The starting design was a 94-residue minibinder set against a mostly helical surface of its target, an acyl-CoA dehydrogenase/oxidase C-terminal domain-containing protein. All structures here were predicted, and every judgment of binding was computed from them rather than measured.

Target sequence: MKSLQEPGREMRESREFANTFQLSVAEGLADTLGSIVMQTLKTLLTYSLETYAEKPSELHRELSKVFGSGATTLERMITKELFQRLSRRYSNELGFEASVNLARRDMILSERGNN

Starting binder sequence: SPFANKDIPDDDIEEVFNALFSGKEVKNLKVKEKLKKYVKKLIKLAEKLLKDAEKERKYLKKKGKKKETKAVESLMDILKGVKFIKEILDEKLN

Predicted complex (target, then binder):
Amino acid sequence: MKSLQEPGREMRESREFANTFQLSVAEGLADTLGSIVMQTLKTLLTYSLETYAEKPSELHRELSKVFGSGATTLERMITKELFQRLSRRYSNELGFEASVNLARRDMILSERGNN
Amino acid sequence: SPFANKDIPDDDIEEVFNALFSGKEVKNLKVKEKLKKYVKKLIKLAEKLLKDAEKERKYLKKKGKKKETKAVESLMDILKGVKFIKEILDEKLN
């Protein structure tokens, strides 16, 4: 009984974060690279943008292959969009993976705390 | 963004992209031809921006501006990636 409620909530929360994350990637990169480059990049990535919400280190690796040292700058654009969509303050002291994990935790805690 | 597209509707671009990258025949040949010309224009723009960035990088390096030099080098890496992606798309369009 209790475990069925928890997995169902966790699945919905995971999908909600993944959607927020993919919008942040799409907006953050399209503003910098343009929509044509962004659409082409999506065809070259191993996974869908939503999937990288659970694999931020893999997104960093794949962006680095294409953009070299510029990947970090692009990732800052992504995290800026992500925290803006969550209405949270963003510190650039964290790395990309840590920032994504913090954002996921903050989104989940915020939704559960609204009870 | 200097790479923004305003001449071709996004839905038409998406249809062409889906066909190209799934290996299917592109049906909207007029949009395909417009996209071919636009992509070649964008490749030339990226080349111009890289040339300008290299001049700025050399200037900043001579001035000893280490932070600014690294920022320009990061920009150049982004522009090289943009050019690479556009060249892939150009190849698919031809």
């Amino acid at each position: 009984m209790k475990s069925l409620q928890e997995p169902g909530r966790e699945m919905r929360e995971s999908r909600e974060f993944a959607n927020t994350f993919q919008l942040s990637v799409a907006e953050g990169l399209a503003d910098t690279l343009g929509s044509i480059v962004m659409q082409t990049l999506k065809t070259l990535l191993t996974y869908s943008l939503e999937t990288y919400a659970e694999k931020p280190s893999e997104l960093h690796r794949e962006l680095s292959k294409v953009f070299g040292s510029g990947a970090t700058t692009l990732e800052r654009m992504i995290t800026k969009e992500l925290f803006q969509r969550l209405s949270r303050r963003y510190s650039n002291e964290l790395g990309f993976e840590a920032s994504v994990n913090l954002a996921r935790r903050d989104m989940i805690l915020s939704e559960r705390g609204n009870n | 963004s200097p790479f923004a597209n305003k001449d071709i509707p996004d839905d038409d671009i998406e249809e062409v992209f889906n066909a190209l990258f799934s290996g299917k025949e592109v049906k909207n040949l007029k949009v395909k031809e417009k996209l071919k010309k636009y992509v070649k224009k964008l490749i030339k723009l990226a080349e111009k921006l890289l040339k300008d960035a290299e001049k700025e990088r050399k200037y900043l390096k001579k001035k000893g501006k280490k932070k600014e030099t690294k920022a320009v080098e990061s920009l150049m890496d982004i522009l090289k990636g943009v050019k690479f992606i556009k060249e892939i798309l150009d190849e698919k369009l031809n």

The binder's third helix supplied most of the interface. Its Ile85 nestled among target Val37, Thr40, Leu41, Val66 and Phe67, and its Ile78 lay against target Gly70, Thr73 and Leu74. Binder Val82 and Lys86 met target Val37, and binder Ile88 met target Leu44. On the same helix, Ser74 and Asp77 hydrogen-bonded to target Thr73 and Ser69, respectively. From the first helix, Phe17 covered target Gln39 and Thr40 while Phe21 rested on target Thr43. From the second, Tyr38 leaned on target Ile36.

Each round altered the best binder so far, called the working design.

## Round 1: positions 5, 74 and 78

After Asn5 to Val, Ser74 to His and Ile78 to Thr, the binder was predicted to hold the target more loosely than the starting design did. Val5 gained packing against target Ile36, but His74 traded the hydrogen bond to target Thr73 for contact with Ser69, and Thr78 only grazed the target. A hydroxyl facing a largely nonpolar patch may have been costly, although no substitution was tested alone. None was kept.

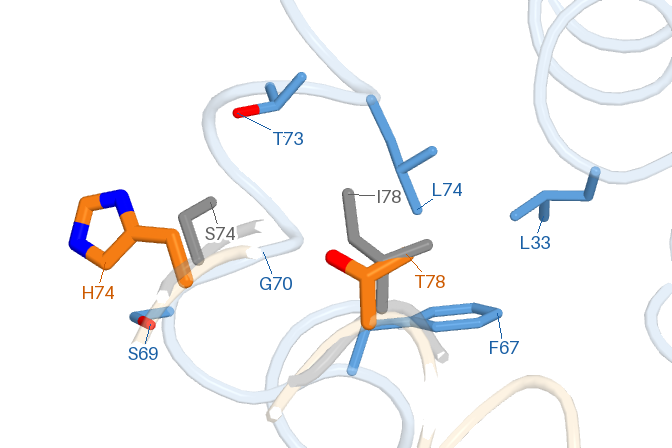
Ile78 to Thr and Ser74 to His near target Ser69, Gly70, Thr73 and Leu74, with old side chains gray, new ones orange and target residues blue. These views use one predicted model apiece and draw its polar contacts as dashes; the text counts only contacts that most of the models share.

## Round 2: positions 78 and 85

Under Ile78 to Leu and Ile85 to Phe, the modelled interface became weaker. Both positions retained their partners, with Leu78 adding target Phe67 and Phe85 adding target Leu44. However, binder Ser74 lost its hydrogen bond and binder Lys86 left target Val37. The bulky ring may have shifted how the helix sat. The starting design stayed in place.

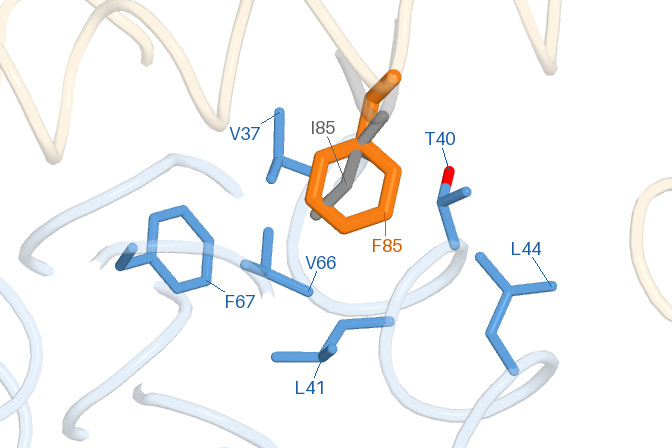
Ile85 to Phe among target Val37, Thr40, Leu41, Leu44, Val66 and Phe67.

## Round 3: positions 42 and 49

Leu42 to Asp with Leu49 to Met improved predicted affinity for the target. The contacts did not explain why. Both positions lay in the second helix, where Leu42 had only brushed target Ile36, and neither new residue touched the target consistently. Binder Tyr38 even lost its packing against that isoleucine. This variant became the working design.

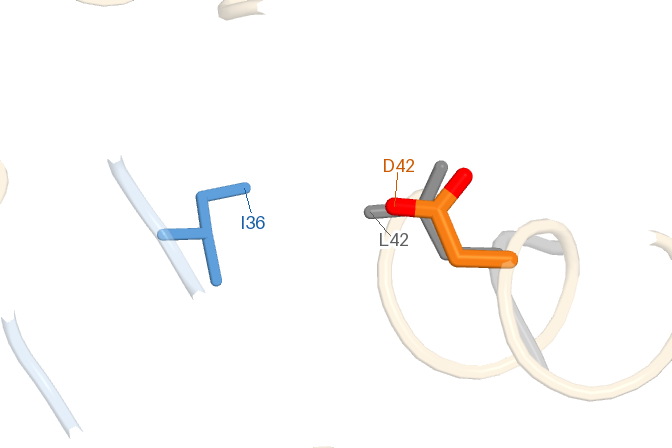
Leu42 to Asp, shown with target Ile36.

## Round 4: positions 3, 5 and 14

After Phe3 to Ala, Asn5 to Val and Glu14 to Ser, the binder was expected to hold on about as tightly as the working design. The old residues had skimmed target Leu33, Gly34, Ser35 and Gln39, and their replacements made no lasting contact. Such light touches apparently contributed little in this design, which was left unchanged.

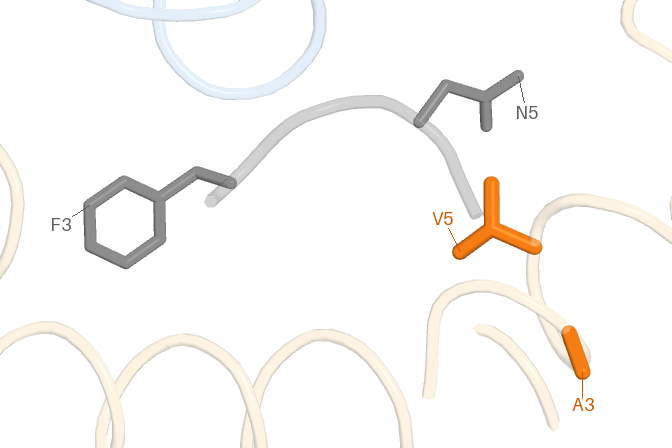
Asn5 to Val and Phe3 to Ala, with the old binder laid onto the new pose and no target residue near enough to draw.

## Round 5: positions 14 and 78

With Glu14 to Lys and Ile78 to Leu, the computed interface grew neither stronger nor weaker. Position 14 still grazed target Gln39 despite its reversed charge. Leu78 gave up target Thr73 but reached Leu33 and Phe67, suitable company for a hydrocarbon side chain. Its tolerance here suggested that Phe85 had been the likelier liability in round 2. Neither substitution was carried forward.

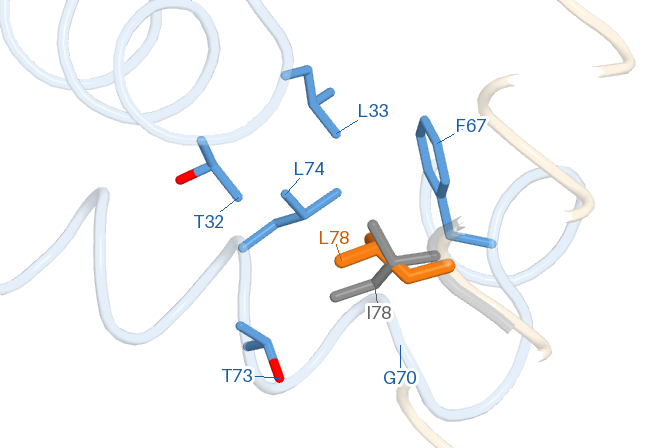
Ile78 to Leu beside target Leu33, Phe67, Gly70, Thr73 and Leu74.

## Round 6: positions 13, 14 and 86

Together, Ile13 to Arg, Glu14 to Gly and Lys86 to Gln raised predicted affinity. Ile13 had simply packed against target Gln39, whereas arginine, with its long stem and polar tip, both packed and hydrogen-bonded there. Gly14 remained marginal, and Gln86 preserved the contact with target Val37. Elsewhere, binder Ser1 gained packing and a backbone hydrogen bond at target Asp31, and binder Val82 settled against target Val37. The added bonds plausibly helped, but no single substitution could be credited. All three entered the working design.

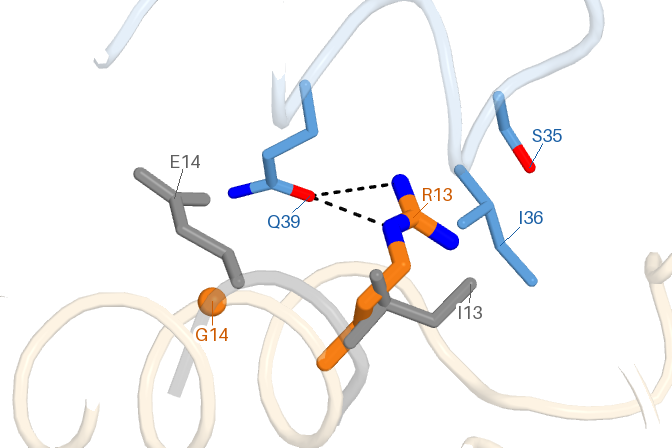
Ile13 to Arg and Glu14 to Gly near target Ser35, Ile36 and Gln39.

## Round 7: positions 1 and 35

After Ser1 to Glu and Leu35 to Val, the binder's predicted grip was looser than the working design's. Glu1 lost the hydrogen bond to target Asp31, perhaps because two negative side chains repelled each other. The shorter Val35 scarcely reached target Ile36, and binder Ile85 slipped off target Phe67. Either substitution could have been responsible, and both were dropped.

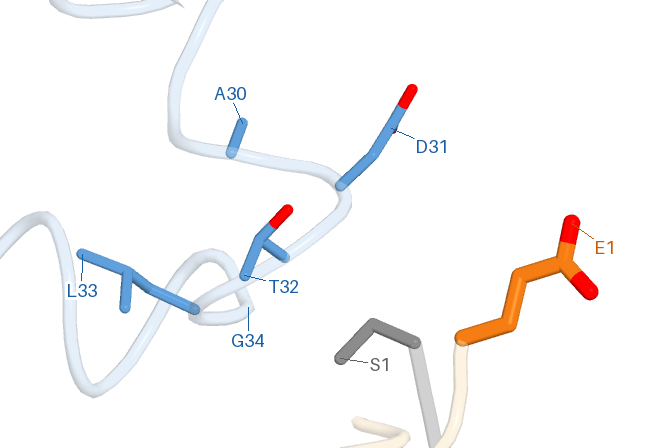
Ser1 to Glu beside the target stretch from Ala30 to Gly34.

## Round 8: positions 17 and 78

Under Phe17 to Ile and Ile78 to Ala, the modelled interface stayed about as strong. Ile17 held target Gln39 but not Thr40, and little Ala78 surrendered most of the isoleucine's packing. New hydrogen bonds may have compensated: binder Ser1 switched to the backbone of target Gly34, and the backbone of binder Asp10 engaged target Gln39. The working design was retained.

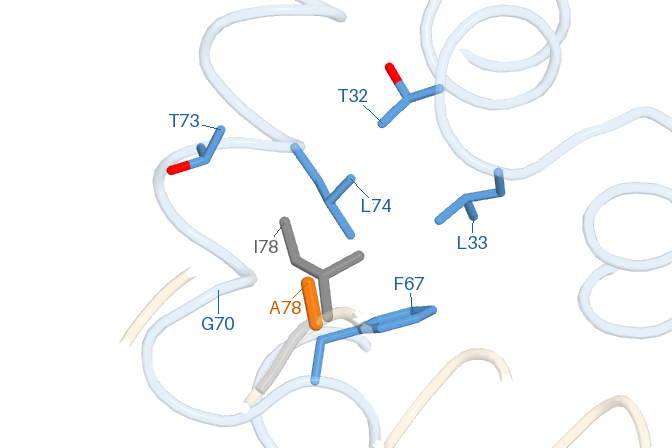
Ile78 to Ala, shown with target Phe67, Gly70, Thr73 and Leu74.

## Round 9: positions 17 and 78 again

Phe17 to Lys with Ile78 to Thr sharply weakened predicted affinity. Lys17 made no stable contact, Thr78 only skimmed target Leu33, Phe67 and Gly70, and binder Ser1 and Arg13 lost their hydrogen bonds. Since smaller nonpolar residues had been tolerated at these same positions, polarity seemed a likelier cause than lost bulk. The pair was discarded.

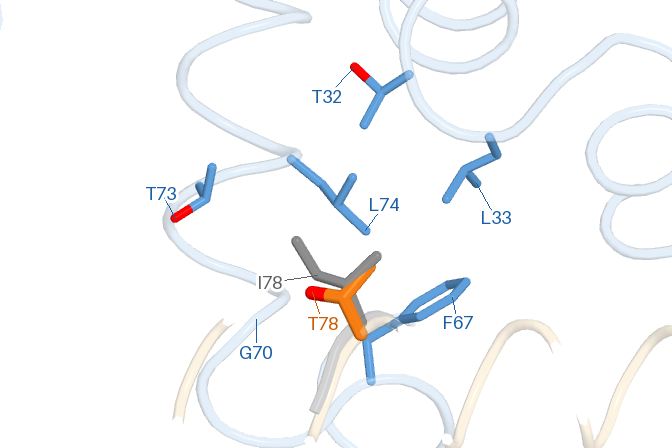
Ile78 to Thr near target Leu33, Phe67, Gly70 and Leu74.

## Round 10: positions 81 and 89

After Gly81 to Arg and Leu89 to Asn, the binder was predicted to hold on far more loosely than the working design. Glycine had lightly touched target Val66 and Phe67, while arginine packed against both and bonded to the Val66 backbone. Asn89, like the leucine, stayed peripheral. Yet binder Ile85 lost target Leu41, binder Phe17 lost target Thr40, and binder Arg13 lost its hydrogen bond. A side chain at position 81 may have wedged the surfaces out of alignment. Nothing was kept.

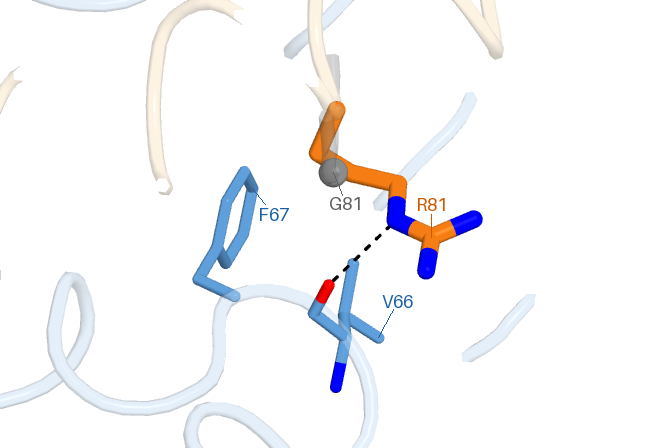
Gly81 to Arg opposite target Val66 and Phe67.

## Round 11: positions 3, 81 and 88

Under Phe3 to Tyr, Gly81 to Ile and Ile88 to Met, the computed interface became much weaker. Tyr3 lay more fully along target Thr32 to Gly34, and Ile81 pressed on target Phe67. However, Met88 abandoned target Leu44, and the hydrogen bonds from binder Ser1 and Arg13 disappeared. Crowding at position 81 was again plausible, though inseparable from the loss at position 88. The working design stood.

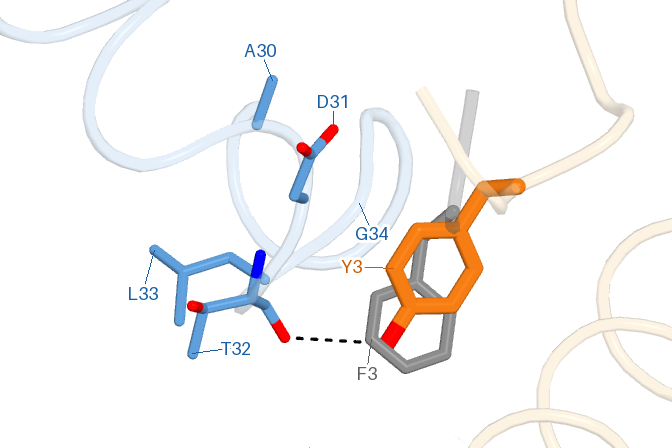
Phe3 to Tyr beside target Ala30 to Gly34, with the old binder laid onto the new pose.

## Round 12: positions 77 and 84

Asp77 to Glu with Phe84 to Lys left predicted affinity essentially as it was. The longer Glu77 lost the hydrogen bonds to the side chain and backbone of target Ser69, while position 84 still only brushed the target around Val66. Those bonds may have offered little net benefit, as often happens when water can substitute. Neither change was adopted.

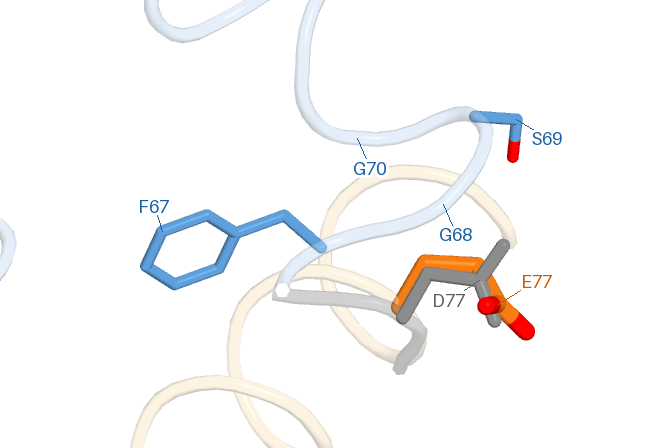
Asp77 to Glu near target Phe67, Gly68, Ser69 and Gly70.

## Round 13: positions 21 and 35

After Phe21 to Gln and Leu35 to Trp, the binder was expected to hold the target less tightly than the working design. Trp35 preserved packing against target Ile36, but Gln21 hardly reached target Thr43, and binder Arg13 lost its hydrogen bond. A flexible amide was probably a poor replacement for the ring, although the bulky tryptophan could also have contributed. Both were set aside.

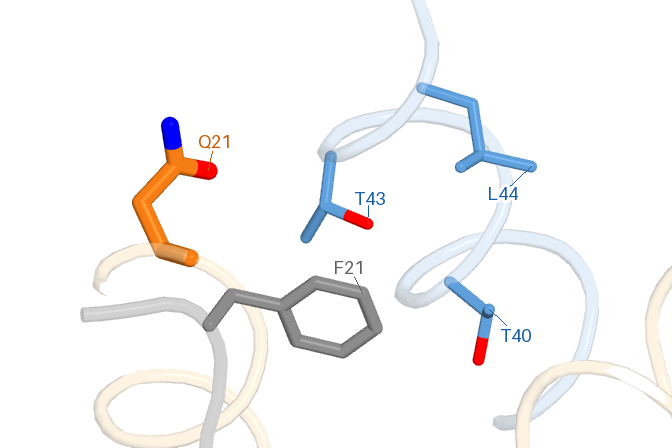
Phe21 to Gln, shown with target Thr40, Thr43 and Leu44.

## Round 14: positions 17, 39 and 85

With Phe17 to Met, Val39 to Phe and Ile85 to Val, the modelled interface became far weaker. Valine, just one carbon smaller, retained target Val37 and Thr40 but lost Leu41, Val66 and Phe67. Met17 gave up target Thr40, and binder Phe39 packed against target Ile36 as binder Leu35 left it. Underfilling the hydrophobic pocket at position 85 was a reasonable but unisolated explanation. The variant went no further.

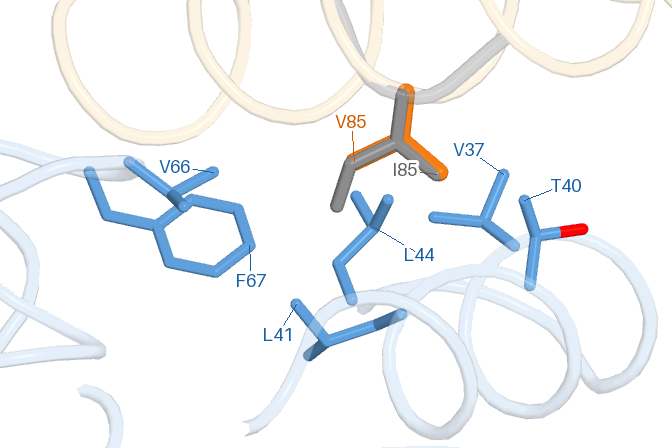
Ile85 to Val among target Val37, Thr40, Leu41, Val66 and Phe67.

## Round 15: positions 74, 81 and 89

Ser74 to Asn, Gly81 to Trp and Leu89 to Met greatly reduced predicted affinity. The binder could not be placed reliably on the target, so no new contacts could be read. Tryptophan may have found no room where glycine had approached target Val66 and Phe67. The working design was unchanged.

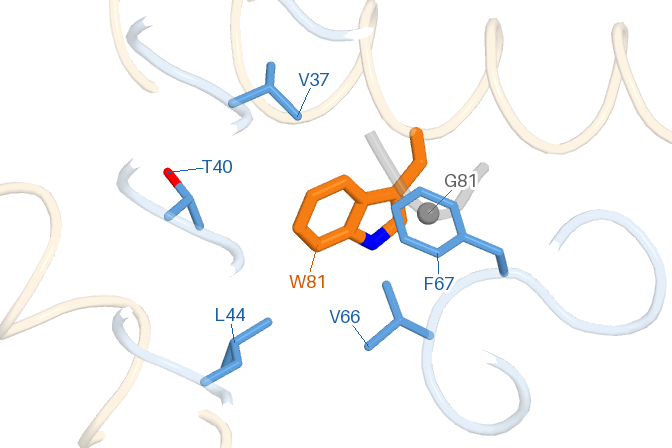
Gly81 to Trp, shown with target Val37, Thr40, Leu44, Val66 and Phe67.

## Round 16: positions 1, 5 and 78

After Ser1 to Tyr, Asn5 to Tyr and Ile78 to Lys, the binder's computed hold was far looser than the working design's. The tyrosines forfeited hydrogen bonds to target Asp31 and Ser35, and binder Ser74 lost its bond to target Thr73. Lys78 lay against target Thr32, Leu33 and Leu74, where its charge probably found little compensation. All three substitutions were dropped.

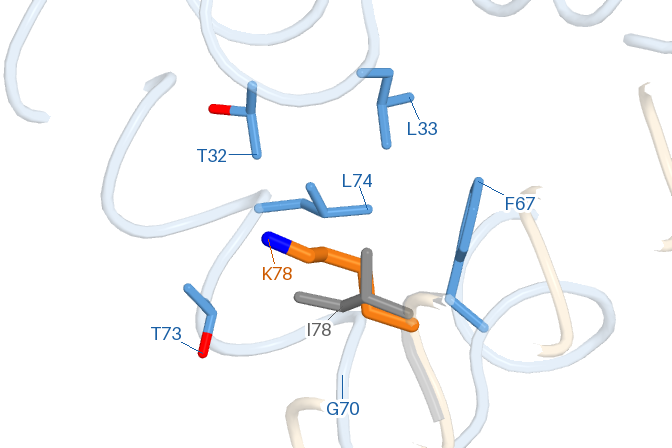
Ile78 to Lys near target Thr32, Leu33, Phe67 and Leu74.

## Round 17: positions 17, 21 and 84

Under Phe17 to Asp, Phe21 to Val and Phe84 to Tyr, the predicted interface weakened. Asp17 lost hold of target Gln39 and Thr40, Val21 no longer covered target Thr43, and Tyr84 stayed marginal. Binder Ser1 and Arg13 also lost their hydrogen bonds. Removing both rings likely deprived the first helix of useful nonpolar surface. The variant was not retained.

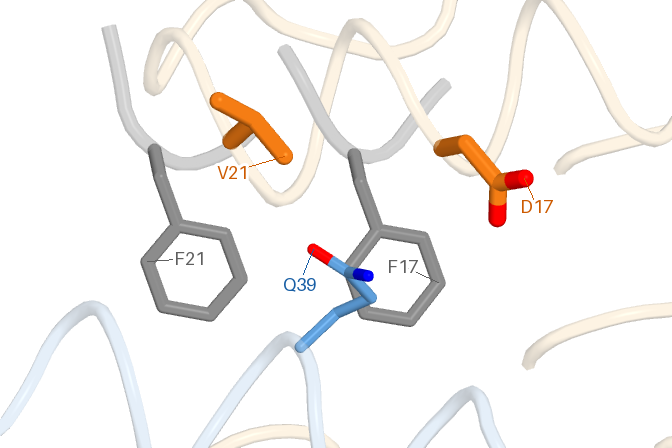
Phe17 to Asp and Phe21 to Val near target Gln39, with the old binder laid onto the new pose.

## Round 18: positions 21, 81 and 89

Phe21 to Tyr, Gly81 to Val and Leu89 to Ser lowered predicted affinity by a wide margin. Tyr21 moved from target Thr43 to a hydrogen bond with Thr40, Val81 pressed against target Val66 and Phe67, and Ser89 only grazed target Ile36. Meanwhile, binder Arg13 lost its bond, binder Phe17 shifted from target Thr40 to Thr43, and binder Leu35 left target Ile36. Added bulk at position 81 may again have displaced the binder. None was kept.

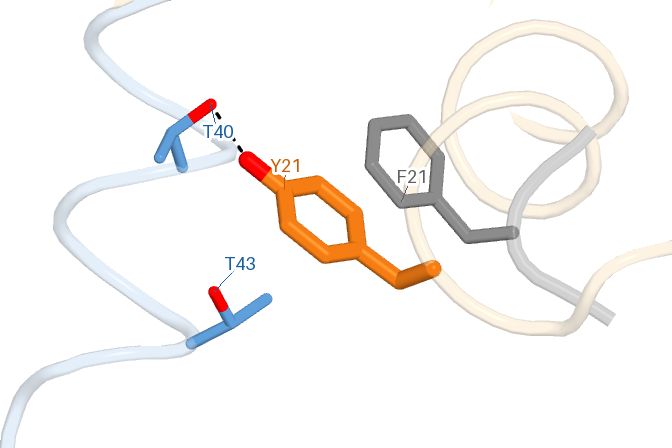
Phe21 to Tyr beside target Thr40 and Thr43, with the old binder laid onto the new pose.

## The overall design

The best design was the one from round 6, which was predicted to bind far better than the start and had a confidently modelled interface. It carried Ile13 to Arg, Glu14 to Gly, Leu42 to Asp, Leu49 to Met and Lys86 to Gln.

Final binder sequence: SPFANKDIPDDDRGEVFNALFSGKEVKNLKVKEKLKKYVKKDIKLAEKMLKDAEKERKYLKKKGKKKETKAVESLMDILKGVKFIQEILDEKLN

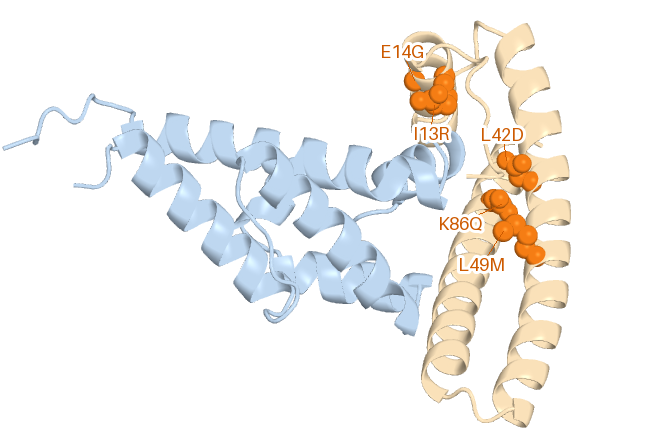
The whole final complex, with the target pale blue, the binder pale orange and side chains that differ from the start as orange spheres.

## What this target wanted

The predictions favored a closely fitted third helix, with binder Ile85 filling the pocket of target Val37, Thr40, Leu41, Val66 and Phe67, and binder Ile88 covering target Leu44. They also favored glycine at binder position 81: every variant with a side chain there fared far worse, though each carried other substitutions. Binder position 78 accepted isoleucine, leucine or alanine.

On the binder's first helix, the predictions favored a nonpolar residue at 17, phenylalanine at 21, and Arg13 bonded to target Gln39. Binder Leu35 against target Ile36, and the small polar Ser1 and Asn5 bonded to target Asp31 and Ser35, rounded out the preferred interface. Binder positions 14, 77 and 84 appeared more forgiving.

The computed results argued against polar or charged side chains at binder positions 17 and 78, a larger or smaller residue at 85, and any bulk at 81, even when the new side chain made extra contacts of its own.